# Reshaping a minibinder against an ADF-H domain

The starting design is a helical minibinder of 64 residues that rests its first, third and fourth helices against an ADF-H domain-containing protein from *Octactis speculum*. All structures and binding effects here are computed, and would take experiments to confirm.

Target sequence: MASGIGVSDEAIALFEEFKLKKTSFGYLVFKIDGAEVVLDYGEDKTMPYADFAAEVAAKHPDDPRYLVIDYEYKTSDGRDADKIIFITWQPEYCSPRKKMPYSSTKLSLTSALVGIAKNLNATEISELDEAILLAECNKI

Starting binder: SDRLRERLRRVSRAFLEEHLPEAAERMRAFEREHRPSARESFRAFLKEVSPETRERFVAFLRRQ

Co-folded model of the target and the binder:
Amino acid sequence: MASGIGVSDEAIALFEEFKLKKTSFGYLVFKIDGAEVVLDYGEDKTMPYADFAAEVAAKHPDDPRYLVIDYEYKTSDGRDADKIIFITWQPEYCSPRKKMPYSSTKLSLTSALVGIAKNLNATEISELDEAILLAECNKI
Amino acid sequence: SDRLRERLRRVSRAFLEEHLPEAAERMRAFEREHRPSARESFRAFLKEVSPETRERFVAFLRRQ
Repeated sequence: MASGIGVSDEAIALFEEFKLKKTSFGYLVFKIDGAEVVLDYGEDKTMPYADFAAEVAAKHPDDPRYLVIDYEYKTSDGRDADKIIFITWQPEYCSPRKKMPYSSTKLSLTSALVGIAKNLNATEISELDEAILLAECNKI
Repeated sequence: SDRLRERLRRVSRAFLEEHLPEAAERMRAFEREHRPSARESFRAFLKEVSPETRERFVAFLRRQ
């Protein structure tokens, strides 16, 4: 049986504006609320990624979230680049009951959010380290 | 690798010392007795604070 959890039209519309850089956000945090994936909050594009990751760890130590990051970085040869990175945050201390909807709904969400370049999972804080994002973005 | 965990350990200690000195003393005693990793330290901090105080910590972290 399908989960029945959809993606709100508002979440999709916001992601499209975010992708086109029409918002002040550099980060979107989505959550499952009843039968839908909805925006929990956004964070300003001027926030360094390390600060965003620290806030996620502090705000959601026991709850899953979906993280969408417009990651701006330098390539290995020094060029400016960006990629949209999707991270499923399922912290290790979170119960399986809380984690399961996020696992079962992930594909529906990533299919609706067209333009994600990297899709990652994180279950503990060190898996949110910026070095992981940079390494993933520099893969051929 | 553990730069984020070390930062959270450092900032949470500073937050307790500035805002919750009795909790800071309990955390120091815990650290002396158990010698926790950065991961264990931050988890212990989260257990010390209420959800309301955790929101204050997030505001503190944002200013660092």

On the binder's first helix, L4 and L8 cover a nonpolar patch around target A54 and I125, while binder R5 and R7 form salt bridges with target E124 and D51. On the third helix, F42 meets target I125, binder L46 meets target P61, and binder R39 and R43 pair with target E92 and D62. The fourth helix lays F57, V58 and L61 along the target helix bearing A54 to K59, with binder R54 and R62 at either end.

## 1. What does L4→A + K47→R + V58→Y + Q64→N do to the binder?

It is expected to reduce affinity greatly compared with the start, the running best. Binder L4 had touched target A53, A54, I125 and L128, and binder V58 had lain against target E55, A58 and K59. The other two positions had no lasting contacts. The design cannot be placed reliably, but shrinking one contact residue while enlarging another may spoil the fit.

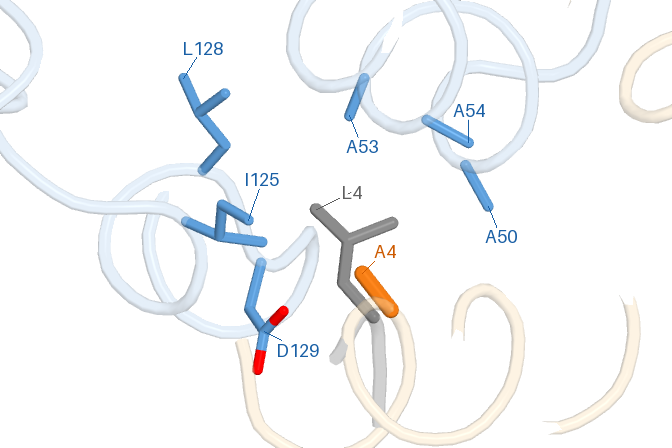
Binder L4→A is overlaid on the earlier pose, with the old side chain gray, the new one orange, and target residues including A53, A54 and I125 blue. Each close-up shows one of several predicted models, with close polar atoms joined by dashes; some don't hold up in repeat predictions, and the text doesn't count them.

## 2. How does V58→A + L61→F fare?

A large drop in affinity is expected. Both binder residues had rested on the target helix around E55, and no dependable binding arrangement emerges without them. Alanine may leave a gap, or phenylalanine may crowd the helix.

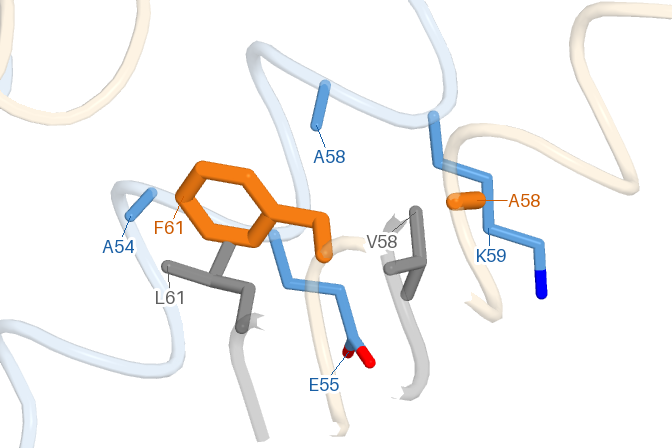
Binder V58→A + L61→F appears beside target A54, E55, A58 and K59.

## 3. What follows from R43→Y + L61→A?

The pair is expected to reduce affinity. Binder Y43 keeps contact with target Y93 and reaches I125, but gives up the salt bridge to target D62. Binder A61 no longer reaches target A54 or E55, and binder R5 loses its bridge to target E124. These losses plausibly outweigh the new aromatic contact.

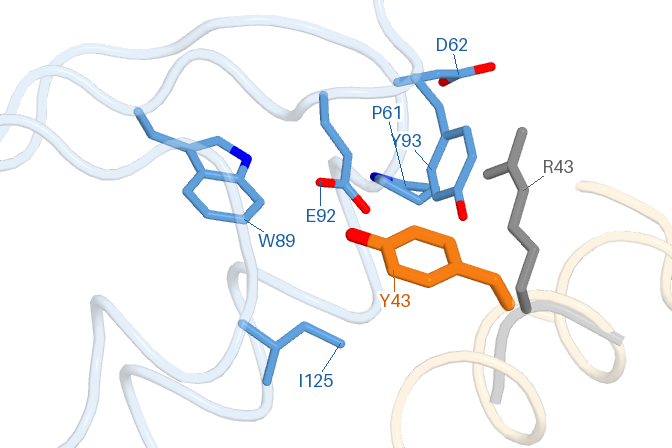
Binder R43→Y is shown among target residues including D62, Y93 and I125.

## 4. What happens with K47→R + V58→F?

Predicted affinity falls sharply, and the binder's placement becomes uncertain. Since binder K47 had no consistent contact, suspicion falls on position 58, where a ring may not fit the space valine occupied against target E55, A58 and K59.

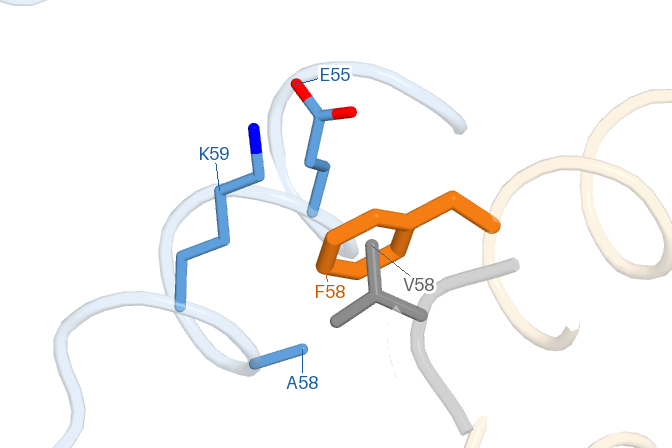
Binder V58→F faces target E55, A58 and K59.

## 5. How does the binder respond to R5→Q + L8→Y?

This design is expected to reduce affinity substantially and has no trustworthy bound structure. Glutamine lacks the charge that paired binder R5 with target E124. Tyrosine brings bulk and a hydroxyl to where binder L8 met the nonpolar target residues A54 and I125. Either could contribute.

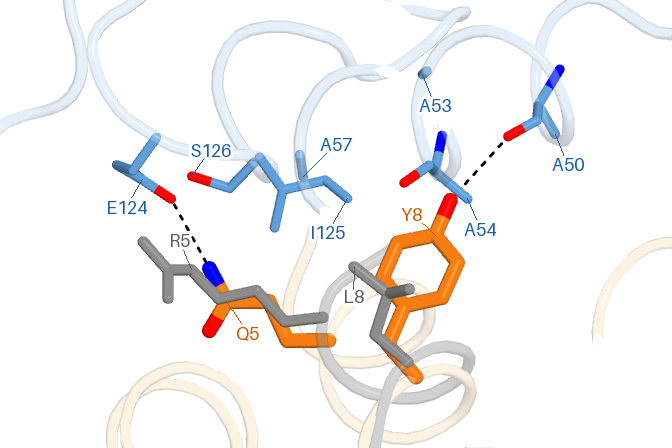
Binder R5→Q + L8→Y is drawn near target A54, E124 and I125.

## 6. What is the effect of R43→M + F57→Y?

Lower affinity is expected. Methionine cannot reproduce the salt bridge from binder R43 to target D62, and tyrosine adds a polar group to the ring that lay on target A58. The new contacts are uncertain, so both explanations are tentative.

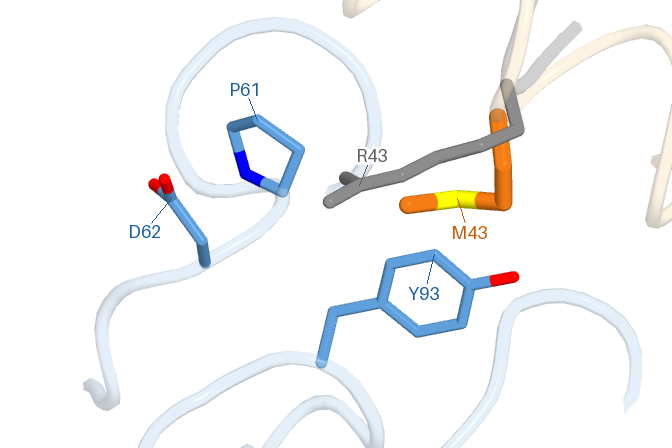
Binder R43→M is shown with target P61, D62 and Y93.

## 7. What comes of R3→K + L4→F + R7→K + R43→L?

Together they are expected to reduce affinity greatly, leaving no clear docking arrangement. Binder R3 had only grazed target D129, but the other mutations disturb the leucine patch, the link to target D62, and binder R7's hold on target D51 and the A50 backbone. Their effects cannot be separated.

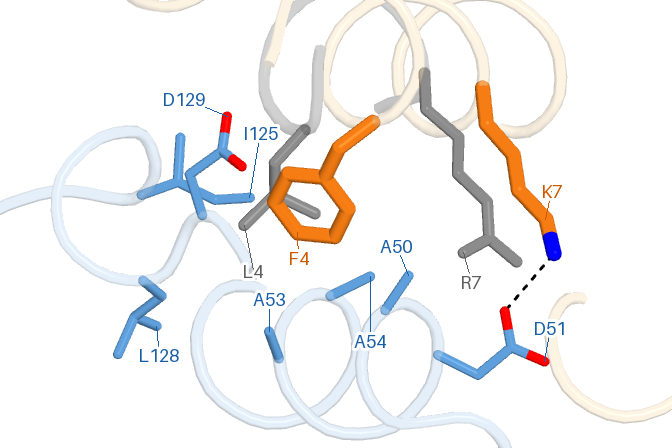
Binder L4→F + R7→K appears near target A50, D51, A53 and I125.

## 8. How does R5→W + T53→N compare?

Affinity is predicted to be much lower, with no settled placement. Binder T53 had made no persistent contact, so the likelier cause is position 5, where a bulky ring replaces the charged partner of target E124.

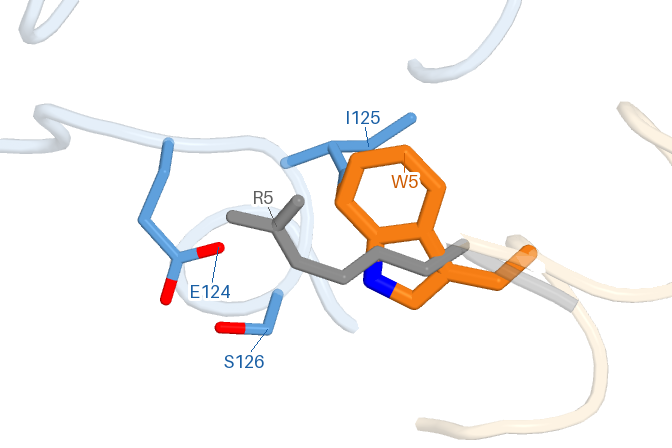
Binder R5→W sits beside target E124, I125 and S126.

## 9. What does L4→P + R5→K + R43→S + R62→M do?

The combination is expected to reduce affinity severely. Proline can distort a helix and lacks leucine's reach, while binder S43 and M62 cannot keep the salt bridges to target D62, E43 and E55. Without a reliable complex, these remain possible causes only.

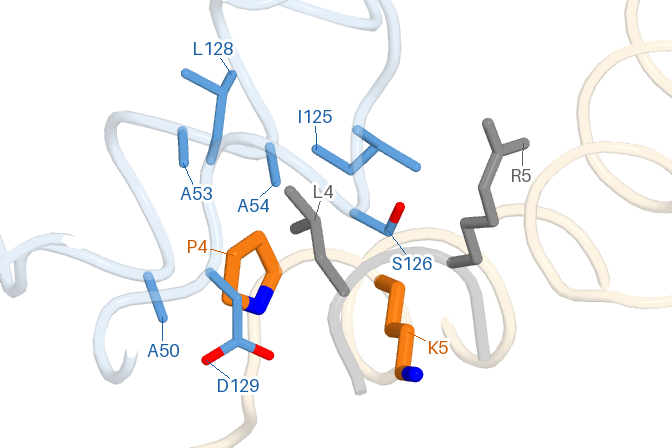
Binder L4→P + R5→K is shown near target A53, A54, I125 and D129.

## 10. Where does R5→F + L46→Y lead?

It leads to a large expected loss of affinity and an unresolved binding position. Binder F5 cannot pair with target E124 as arginine did, and binder Y46 may be too large for the spot leucine occupied on target P61.

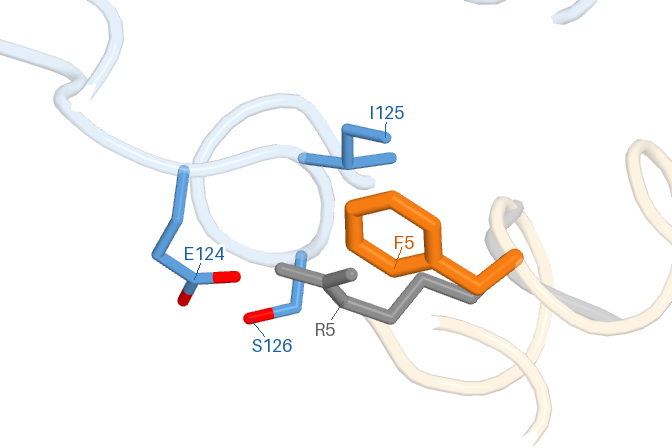
Binder R5→F is overlaid on the earlier pose beside target E124, I125 and S126.

## 11. What about R5→W + V58→L?

These mutations are expected to reduce affinity greatly, and the contacts cannot be read with confidence. Tryptophan at binder position 5, shared with design 8, is one suspect. Leucine also changes the shape presented to target A58 and K59, so it cannot be cleared.

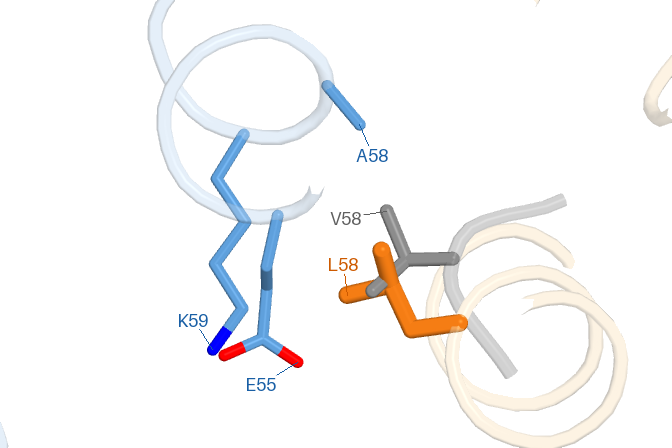
Binder V58→L is drawn with target E55, A58 and K59.

## 12. How does R3→S + R43→W + L46→A + R62→L fare?

This design is expected to enhance affinity greatly, and all four mutations pass into the new running best. Binder W43 trades the salt bridge for a broad contact with target P61, D62 and Y93. Binder A46 still touches target P61, and its small size may make room for the tryptophan one helical turn away.

Binder L62 lies against target D51 and E55, giving up the bridges to target E43 and E55, while binder S3 only brushes target D129, as arginine did. Binder R39 and R54 add contact with target E92 and K59, respectively. The reshaped third helix is a plausible source of the gain, though no mutation is tested alone.

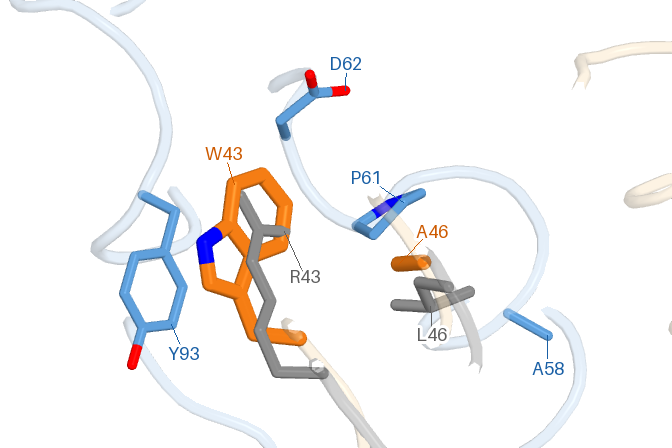
Binder R43→W + L46→A appears with target A58, P61, D62 and Y93.

## 13. What happens with R39→L + W43→Y?

Relative to the new running best, this is expected to reduce affinity. Binder L39 loses the salt bridge to target E92, and binder Y43 keeps target P61 and Y93 but leaves D62. Both now touch target I125, which binder R5 no longer does. The added nonpolar contact apparently fails to repay the losses.

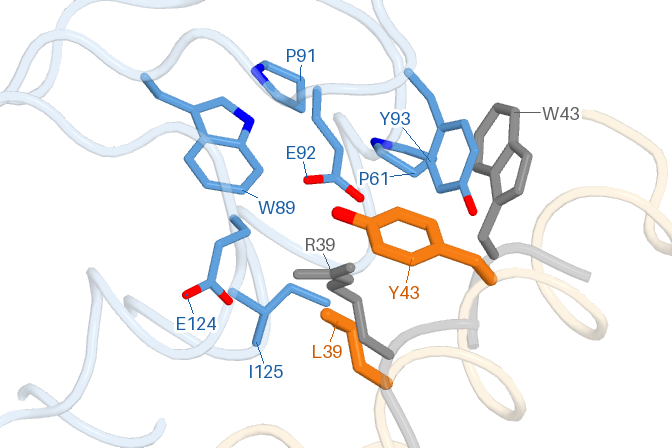
Binder R39→L + W43→Y is shown near target P61, E92, Y93 and I125.

## 14. What is the effect of R5→A + L62→R?

The pair is expected to enhance affinity and is carried forward as the running best. Restored binder R62 again bridges to target E43 and E55, despite the nearby positive charge of target K59, and binder L61 regains contact with target E55. Binder A5 only skims target I125, giving up arginine's bonds to target E124 and S126. The recovered bridges may drive the gain, although alanine's preference for helices could also help.

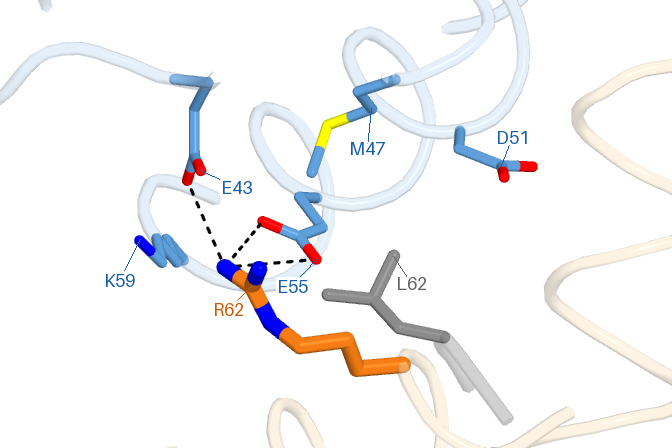
Binder L62→R is drawn among target residues including E43, E55 and K59.

## 15. What follows from W43→R + A46→L + R54→K + V58→K?

A steep fall in affinity is expected, with no dependable placement. In the running best, binder W43 touches target P61, W89, Y93 and I125, a largely nonpolar surface that arginine probably covers less well. Binder K58 also puts a positive charge where valine met target K59, which may add repulsion.

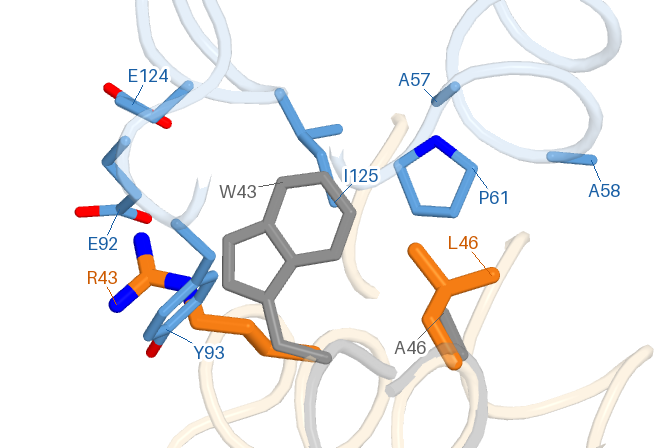
Binder W43→R + A46→L is overlaid on the earlier pose near target P61, Y93 and I125.

## 16. How does the binder respond to L4→F + R54→I?

The mutations are expected to reduce affinity greatly. Binder F4 keeps target A53 and I125 and meets D129, but loses A54 and L128. Binder I54 leaves target P61 for A58 while keeping K59. Neighbouring contacts shift too: binder V58 loses target A58, and binder L61 loses target E55. This suggests that the helices seat less well, despite some new contacts with target I125.

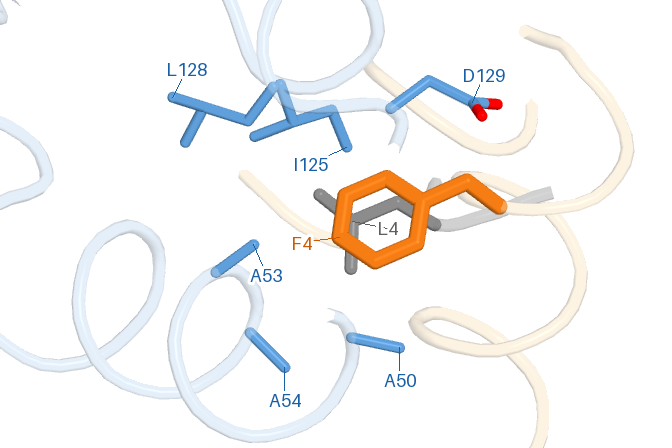
Binder L4→F appears near target A53, A54, I125, L128 and D129.

## 17. What does R7→K + R54→Q do?

It is expected to reduce affinity. Binder K7 keeps the salt bridge to target D51 but loses the hydrogen bond to the target's A50 backbone. Binder Q54 touches target K59 but no longer P61. Arginine's length and branched tip may matter at both sites.

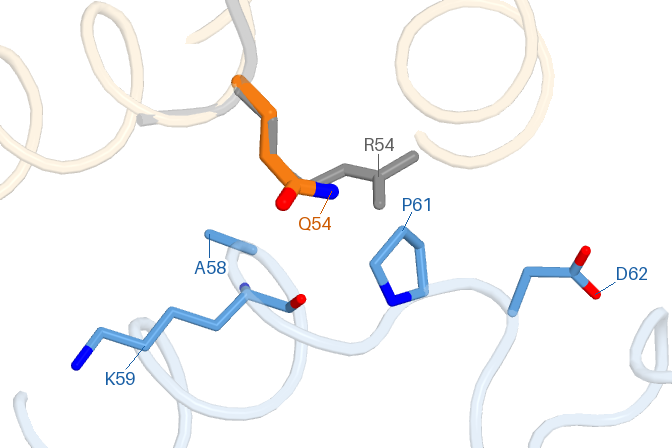
Binder R54→Q is shown with target A58, K59, P61 and D62.

## 18. What comes of L4→Y + L8→Y + R39→Q + R54→K?

Much weaker binding is predicted, and the complex is poorly defined. Two tyrosines may crowd the nonpolar patch around target A54 and I125, while binder Q39 lacks the charge to pair with target E92.

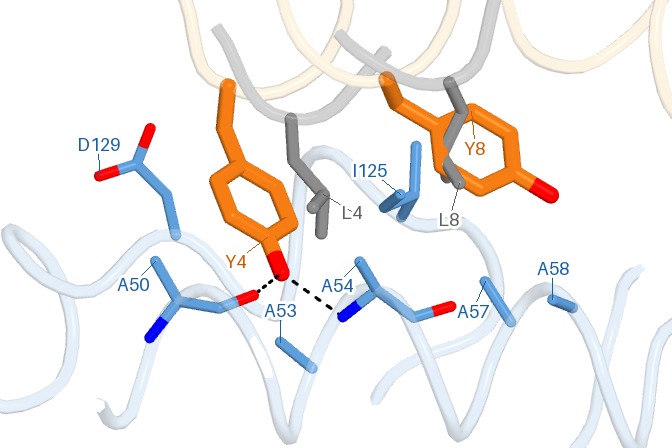
Binder L4→Y + L8→Y is drawn near target A53, A54 and I125.

## The resulting binder

Design 14 is the best overall. It differs from the start by R3→S + R5→A + R43→W + L46→A, which is expected to enhance affinity greatly, and its interface is modelled with confidence.

Final binder: SDSLAERLRRVSRAFLEEHLPEAAERMRAFEREHRPSARESFWAFAKEVSPETRERFVAFLRRQ

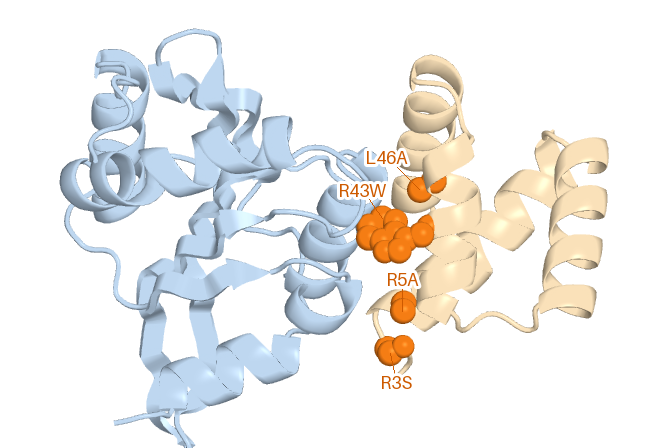
The whole complex shows the target in pale blue and the binder in pale orange, with side chains that differ from the start as orange spheres.

## What this target wants from a binder

The predictions favor a closely fitted nonpolar centre: binder L4 and L8 around target A54 and I125, binder F42 and F57 near target A58, and binder V58 and L61 along the same target helix. Beside this centre, they favor tryptophan at binder position 43, against target P61, W89 and Y93, together with a small alanine at binder position 46.

Around the edge, they favor arginines at binder positions 7, 39 and 62, paired respectively with target D51, E92, and both E43 and E55. Binder R54 supplies the reach to target K59 and P61. Some salt bridges appear dispensable, since the best design does without those to target D62 and E124.

The predictions discourage aromatic rings at binder positions 4, 5, 8 and 58. Every design that replaces binder L4 or V58, whether with something larger or smaller, is expected to bind much more weakly. Because the mutations always come in groups, these preferences for single positions remain inferences.